Researcher: Which surface does this minibinder cover on its target, a cobalamin biosynthesis protein from Acetobacter?

The target sequence is MKFYRTIAGLGWNSHATAEQAVHIVQEMMCHYGVVNLTCLAVPAFKTSRQLAGDVAARLDVPLCWVNDAELADIQPLCLTYSDVARRLTGFASVAEGCALVAAGAEAQLYGPGQKHGGIVCALAGGKKA

The starting binder is SEEAERLFDKFANHPEFRSAMQRFLAGYGNDEDIKPLGESFEDMLEDVVEAQKKGKSLDEILKIIEKFLQDNKDFFTKEEIKQLYNAMKKVVQ

Predicted starting complex, target first:
Amino acid sequence: MKFYRTIAGLGWNSHATAEQAVHIVQEMMCHYGVVNLTCLAVPAFKTSRQLAGDVAARLDVPLCWVNDAELADIQPLCLTYSDVARRLTGFASVAEGCALVAAGAEAQLYGPGQKHGGIVCALAGGKKA
Amino acid sequence: SEEAERLFDKFANHPEFRSAMQRFLAGYGNDEDIKPLGESFEDMLEDVVEAQKKGKSLDEILKIIEKFLQDNKDFFTKEEIKQLYNAMKKVVQ
């Protein structure tokens, strides 16, 4: 796939570490042949922000905070679905949704979100520069 | 049951409970990772509905909630368990 914007989107739980997040982001970049990221996209409803900041700093990319309305609107474009998560939190797919929102116009996922430890990571590309 | 589904919606639409679940659980993992929590939560709801039908006290209903949280403590930190208990108590009061 050819994209001008490449985004890593994250979801995480309370047991997640920055090392786990950096690992899965870099592993997925390698798997899909992605050399650079435009930003790290994370859900604005996560009030503990140290993890996101630490991961963004280690990857040397800006953070993009995805608000609830944006995340809700993008859910139909996600590849994975968790009915339990949707019913309990309102969001069936956080990592994929965040990546798609931040990728912008003509956003496409490289593939389904992948789990490593307490992290779910998805990559998305946008076709416009 | 229909009563359990209505109670599920009461929990899921309660601002404090929904906010806690978003902070603690949203983005946790794949459906397979959280499915046991969902099944346990549904079982808890059926138990609460049955207790309500039998006229059980608030204290007895809270023990059902405590059991759910204890059974699923691996999904949450100890502090998250405290916040969830407080939010769930408000839903059933």
């Amino acid at each position: 796939m050819k994209f001008y914007r490449t985004i890593a989107g994250l979801g995480w739980n309370s047991h997640a570490t920055a090392e786990q997040a950096v690992h899965i982001v870099q592993e997925m970049m390698c798997h899909y042949g992605v050399v650079n990221l435009t930003c790290l996209a994370v859900p604005a409803f996560k009030t503990s922000r140290q993890l996101a900041g630490d991961v963004a700093a280690r990857l040397d990319v800006p953070l993009c905070w995805v608000n609830d309305a944006e995340l809700a609107d993008i859910q139909p474009l996600c590849l994975t679905y968790s009915d339990v998560a949707r019913r309990l939190t309102g969001f069936a797919s956080v990592a994929e949704g965040c990546a798609l929102v931040a990728a912008g116009a003509e956003a496409q996922l490289y593939g389904p979100g992948q789990k490593h430890g307490g992290i779910v990571c998805a990559l998305a590309g946008g076709k416009k520069a | 049951s229909e009563e359990a589904e209505r109670l599920f919606d009461k929990f899921a639409n309660h601002p404090e409970f929904r906010s806690a679940m978003q902070r603690f659980l949203a983005g946790y993992g794949n459906d397979e990772d959280i499915k046991p929590l969902g099944e346990s939560f549904e079982d808890m709801l059926e138990d609460v509905v049955e207790a309500q039908k039998k006229g059980k006290s608030l204290d007895e209903i809270l023990k059902i909630i405590e059991k759910f949280l204890q059974d699923n403590k691996d999904f949450f930190t100890k502090e998250e368990i405290k916040q969830l208990y407080n939010a769930m108590k408000k839903v059933v009061q």

Modeller: It lies across a target helix with exposed hydrophobic side chains and reaches the neighbouring loops, which carry lysines. All structures and binding changes here are computed by a model, not measured.

Researcher: What does F8Y do in the binder's first helix?

Modeller: It is predicted to strengthen binding and is kept. Both rings rest against target R87 and L88, so the contacts don't explain the gain, though a hydroxyl may suit the polar surroundings of an arginine.

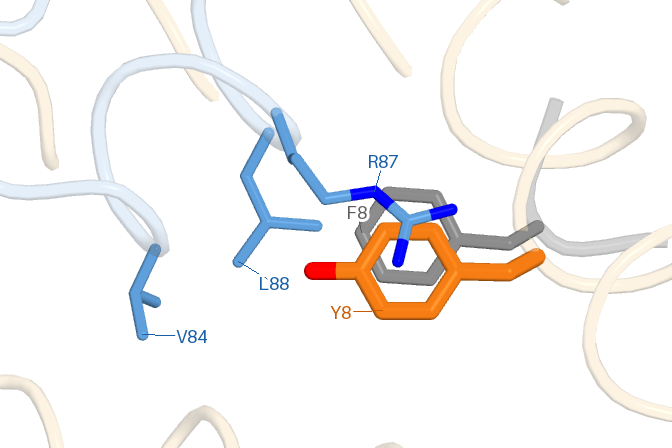
F8Y beside target V84, R87 and L88, with the old side chain gray, the new one orange and target residues blue. Here and below, any dashes link polar atoms that lie close in one sampled model; only those that persist from model to model count as bonds in the text.

Researcher: And A12L+G38V, in helices 1 and 3?

Modeller: That ranks far lower. The small originals only graze target R87 and V84, respectively, and the variant has no reliable predicted placement. Larger side chains may not fit.

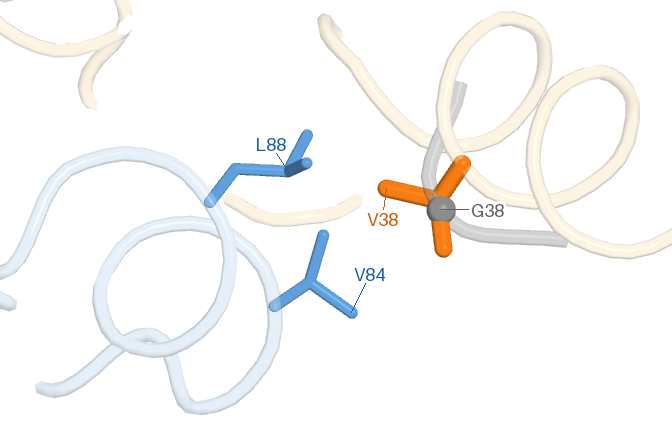
G38V near target V84 and L88.

Researcher: What about D31Q+F76H?

Modeller: It is predicted to weaken binding greatly. In binder helix 3, Q31 touches target Y81 and S82 but lacks aspartate's hydrogen bond to S82. Binder loop residue H76 gains a backbone hydrogen bond to target H15. Either mutation could be responsible.

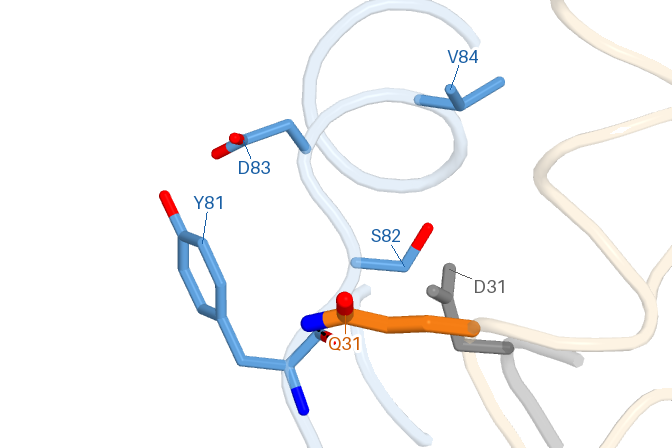
D31Q beside target Y81, S82, D83 and V84.

Researcher: How does R23D+I34L fare?

Modeller: It ranks higher, and both mutations carry forward. In binder helix 2, D23 keeps the backbone hydrogen bond to target K46, adding a salt bridge with it and a hydrogen bond to target T47. Binder L34 covers target V84 and A85 as isoleucine did. Reversing the charge beside a lysine plausibly helps, but this step doesn't isolate it.

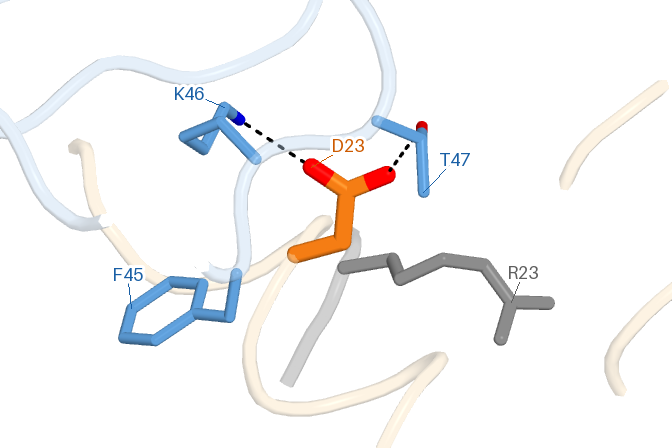
R23D with target F45, K46 and T47.

Researcher: Then L34Y+K35F, in helix 3?

Modeller: The pair is predicted to be harmful. Binder Y34 still meets target V84 and A85, while position 35 still only skims V84. The rings find no new partners, and binder D23 loses its hydrogen bond to target T47.

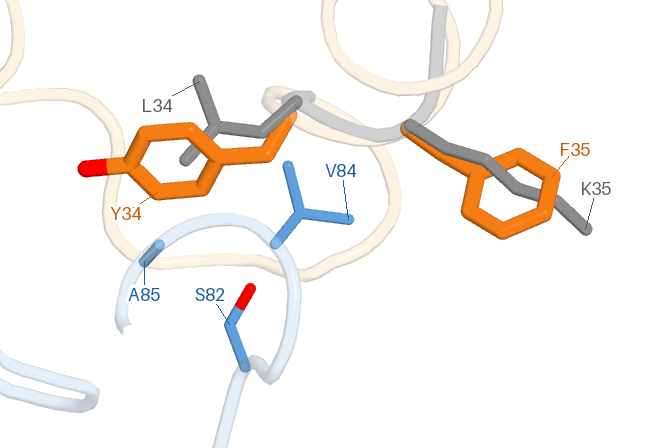
L34Y+K35F near target S82, V84 and A85.

Researcher: What happens with Y8D+L25H?

Modeller: It ranks far below the best design so far. Binder Y8 lay against target R87 and L88, with binder L25 brushing target L88 and T89. No dependable pose emerges afterwards, perhaps because polar replacements suit that leucine poorly.

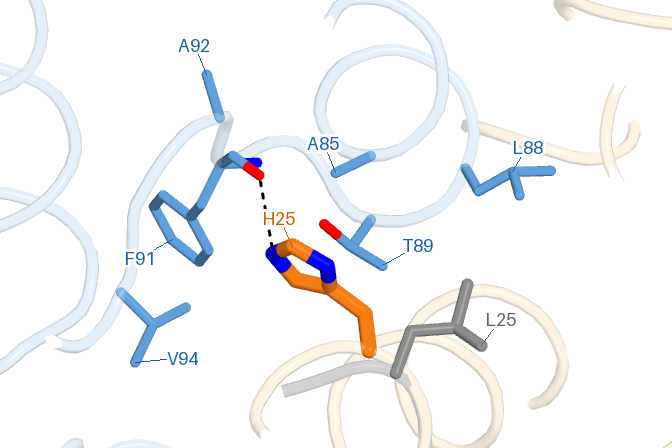
L25H near target A85, L88, T89 and F91.

Researcher: And Y28K+L45A?

Modeller: Predicted binding is much weaker. Binder loop position 28 trades packing against target N13 for a backbone hydrogen bond to target K115. The binder shifts, pulling its Y8 off target L88 and its Q22 off target T89. Binder position 45 has no consistent target contact, so alanine there might act through the fold.

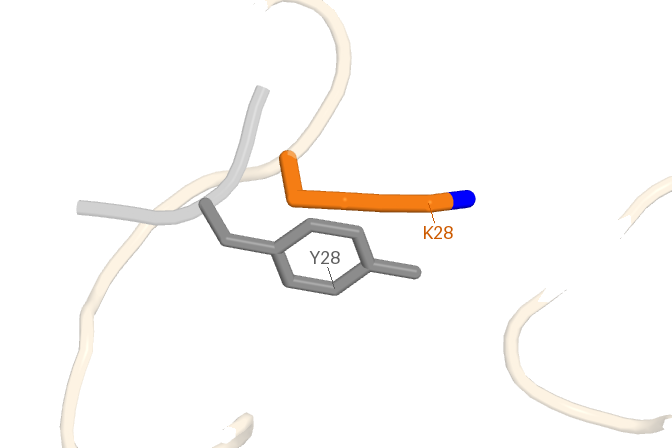
Y28K, with the old binder laid onto the new pose.

Researcher: What does E5T+D31V do?

Modeller: It is predicted to be very harmful. Binder position 5 loses its salt bridge with target R87, and binder V31 touches target Y81 and S82 without aspartate's hydrogen bonds to target S82, D83 and V84. Both losses could matter.

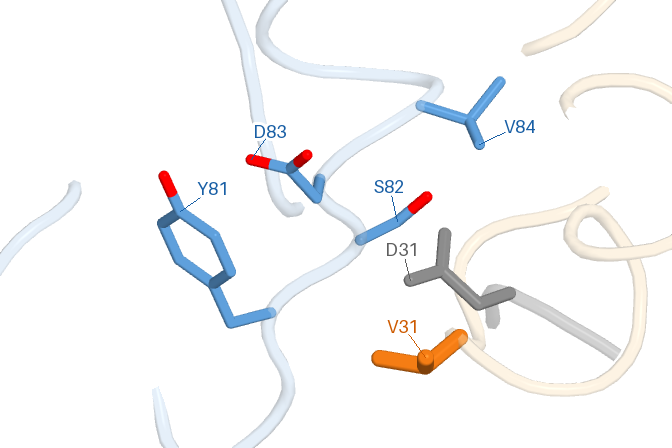
D31V beside target Y81, S82, D83 and V84.

Researcher: How about F17S+L25I, in helix 2?

Modeller: That ranks far lower. Binder I25 packs more closely against target L88 and T89, but serine gives up the contact binder F17 made with L88. Removing the ring may outweigh the added packing.

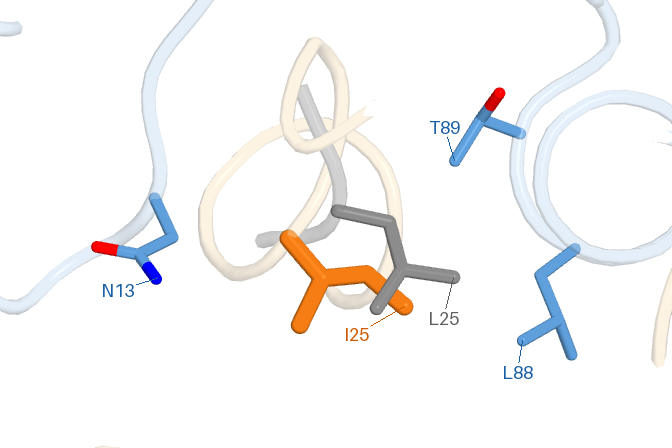
L25I with target N13, L88 and T89.

Researcher: And the reversal, Y8F?

Modeller: It is predicted to weaken binding, so tyrosine stays. Contacts with target R87 and L88 persist, but the result agrees with the first step in favoring the hydroxyl.

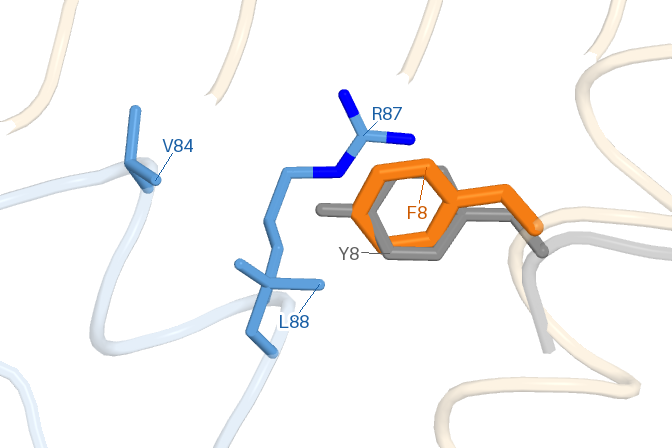
Y8F beside target V84, R87 and L88.

Researcher: What about D33N, in helix 3?

Modeller: It ranks lower. Aspartate forms a salt bridge with target K115, whereas the similarly sized, neutral asparagine hardly reaches it. That suggests the charge matters.

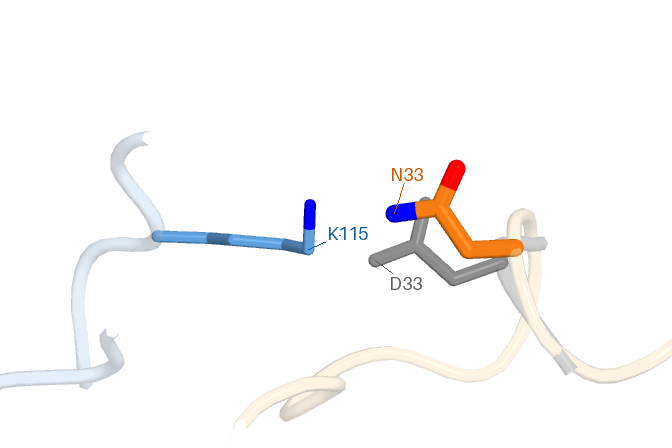
D33N beside target K115.

Researcher: How does G29L+D33E compare?

Modeller: It is predicted to be helpful and becomes the best design so far. In the binder's loop, glycine scarcely met target T80 and V120, while leucine lies against both, plus target G113 and K115. Binder E33 preserves the salt bridge to that lysine. Filling this patch probably helps, though glutamate may contribute.

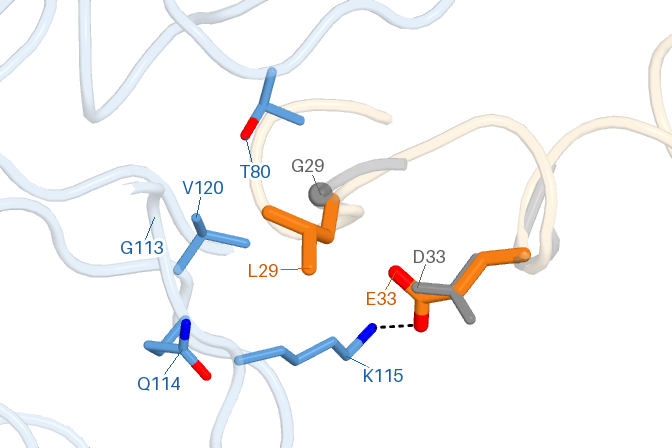
G29L+D33E with target T80, G113, K115 and V120.

Researcher: Then G27N+L29Q?

Modeller: This one ranks lower. Binder N27 touches target W12, N13 and G118 but loses glycine's backbone hydrogen bonds to target W12 and K115. Binder Q29 adds hydrogen bonds to target T80, Y81 and G113, which may not repay the cost of burying polar groups.

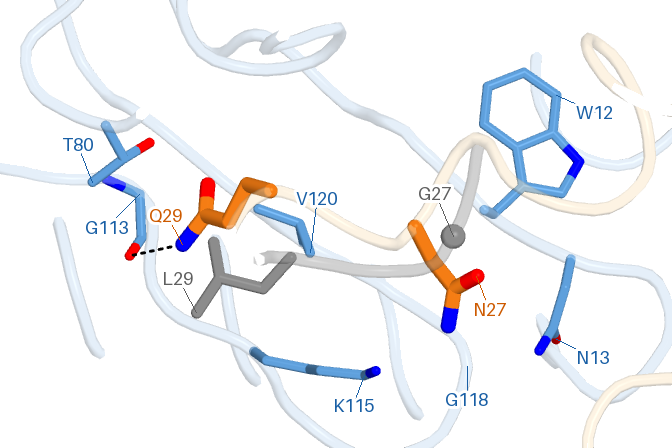
G27N+L29Q among target W12, N13, T80, G113 and K115.

Researcher: What follows from A26M+F41V?

Modeller: Binding is predicted to weaken sharply. Binder M26 keeps alanine's contact with target F45 and extends to target G11, T89 and V94, but binder V41 no longer reaches target L88. Crowding from methionine or loss of the ring could explain it.

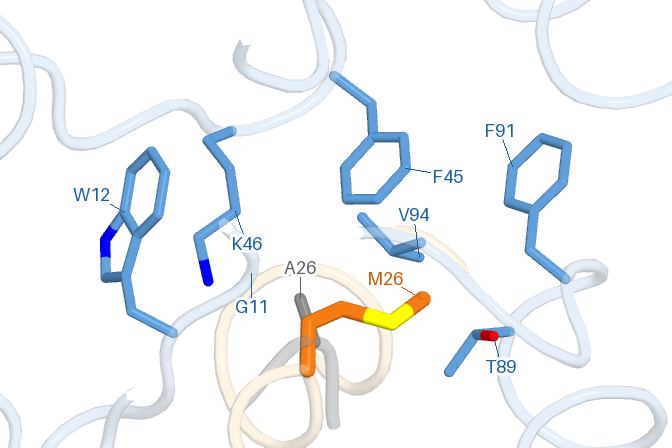
A26M among target G11, W12, F45, T89 and V94.

Researcher: And L29Y+N30Y, in the loop?

Modeller: It ranks far lower. Binder Y29 abandons leucine's patch and only brushes target K115. Binder position 30, formerly skimming target T80 and S82, now hydrogen-bonds to the K115 backbone. The salt bridge from binder D23 to target K46 also disappears, suggesting wider disruption.

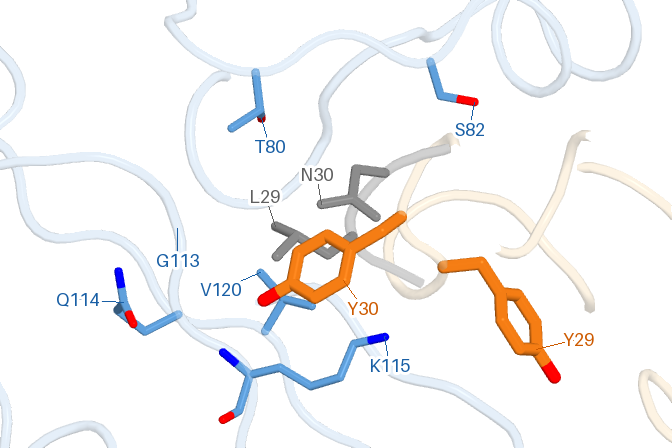
L29Y+N30Y near target T80, S82, K115 and V120.

Researcher: What does F24I+T77S do?

Modeller: It is predicted to strengthen binding, and both are kept. Binder positions 24, in helix 2, and 77, in a loop, only graze target N13 and S14, respectively, before and after. The benefit may be indirect: binder L25 settles against target L88 and T89, and binder G27 gains a backbone hydrogen bond to target N13.

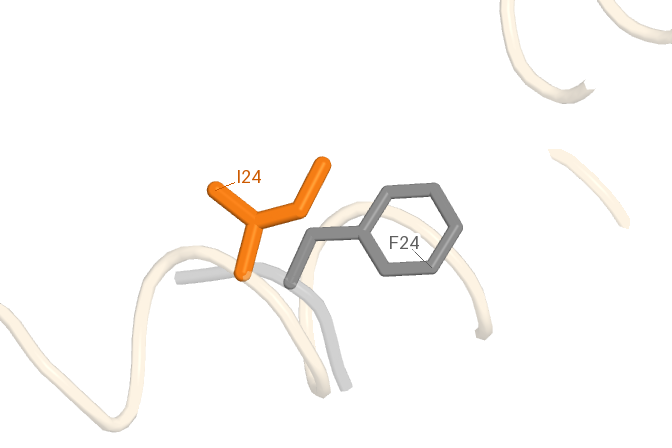
F24I, with no target residue close enough to be drawn.

Researcher: How about S19N+L29I?

Modeller: It is predicted to be harmless, ranking about level, and isn't carried forward. Binder position 19 has no lasting target contact either way. Binder I29 keeps target G113 and V120 while exchanging target T80 and K115 for Q114, so a similar aliphatic side chain seems acceptable.

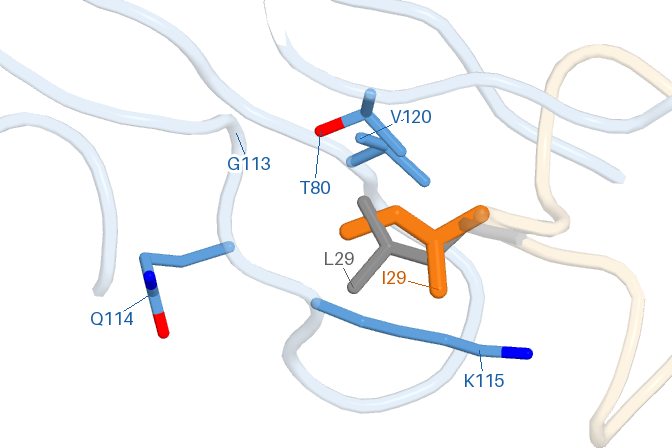
L29I with target T80, G113, Q114, K115 and V120.

Researcher: And Y8W+G27L?

Modeller: That is predicted to be very harmful. Binder W8 retains contact with target R87 and L88. Binder L27 adds packing around target G118 and V120 but loses glycine's backbone hydrogen bonds to target N13 and K115, and binder D23 leaves target T47. Bulk at 27 may hold the backbone away, although tryptophan could share the blame.

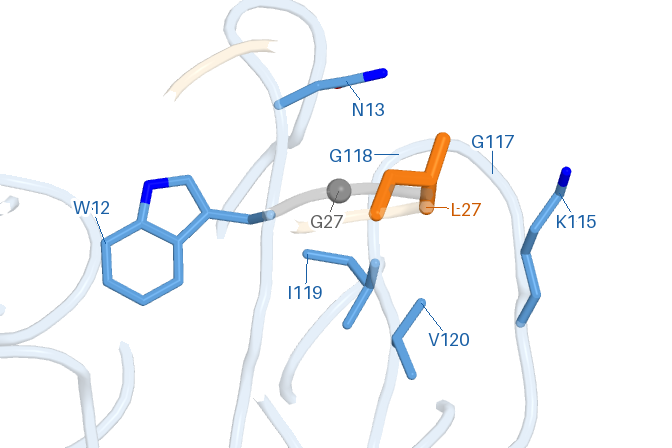
G27L among target W12, N13, K115, G118 and V120.

Researcher: Which design ranks highest overall?

Modeller: The one carrying F8Y+R23D+F24I+G29L+D33E+I34L+T77S, which ranks far above the start and has a confidently predicted interface.

Its sequence is SEEAERLYDKFANHPEFRSAMQDILAGYLNDEELKPLGESFEDMLEDVVEAQKKGKSLDEILKIIEKFLQDNKDFFSKEEIKQLYNAMKKVVQ

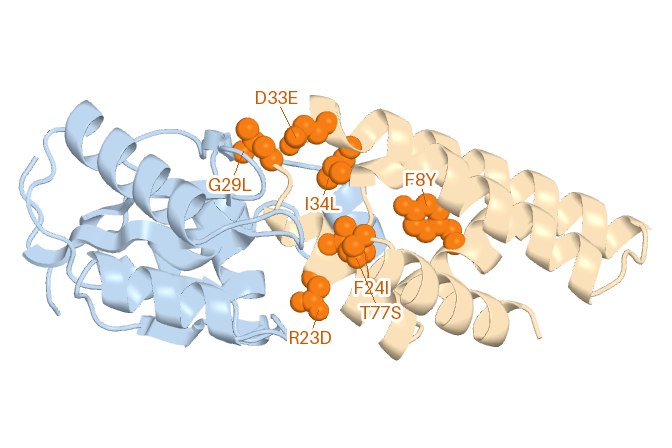
The whole final complex, with the target pale blue, the binder pale orange and side chains that differ from the start as orange spheres.

Researcher: So what does this target want from a binder?

Modeller: The predictions favor hydrophobic cover for the target helix: binder Y8, F17, L25 and F41 around target L88, and binder L34 on target V84, with tyrosine preferred over phenylalanine at 8. Around that, they favor acidic residues, pairing binder E5, D23 and E33 with target R87, K46 and K115, while binder D31 hydrogen-bonds to target S82 and the adjoining backbone. At the end of helix 2 and in the loop beyond, they favor glycine at binder 27 and leucine or isoleucine at 29.

They argue against removing those acids, shrinking the rings around target L88, or adding bulk at binder positions 12, 27, 30 and 38. Most of those warnings come from paired mutations, so each position's share is uncertain.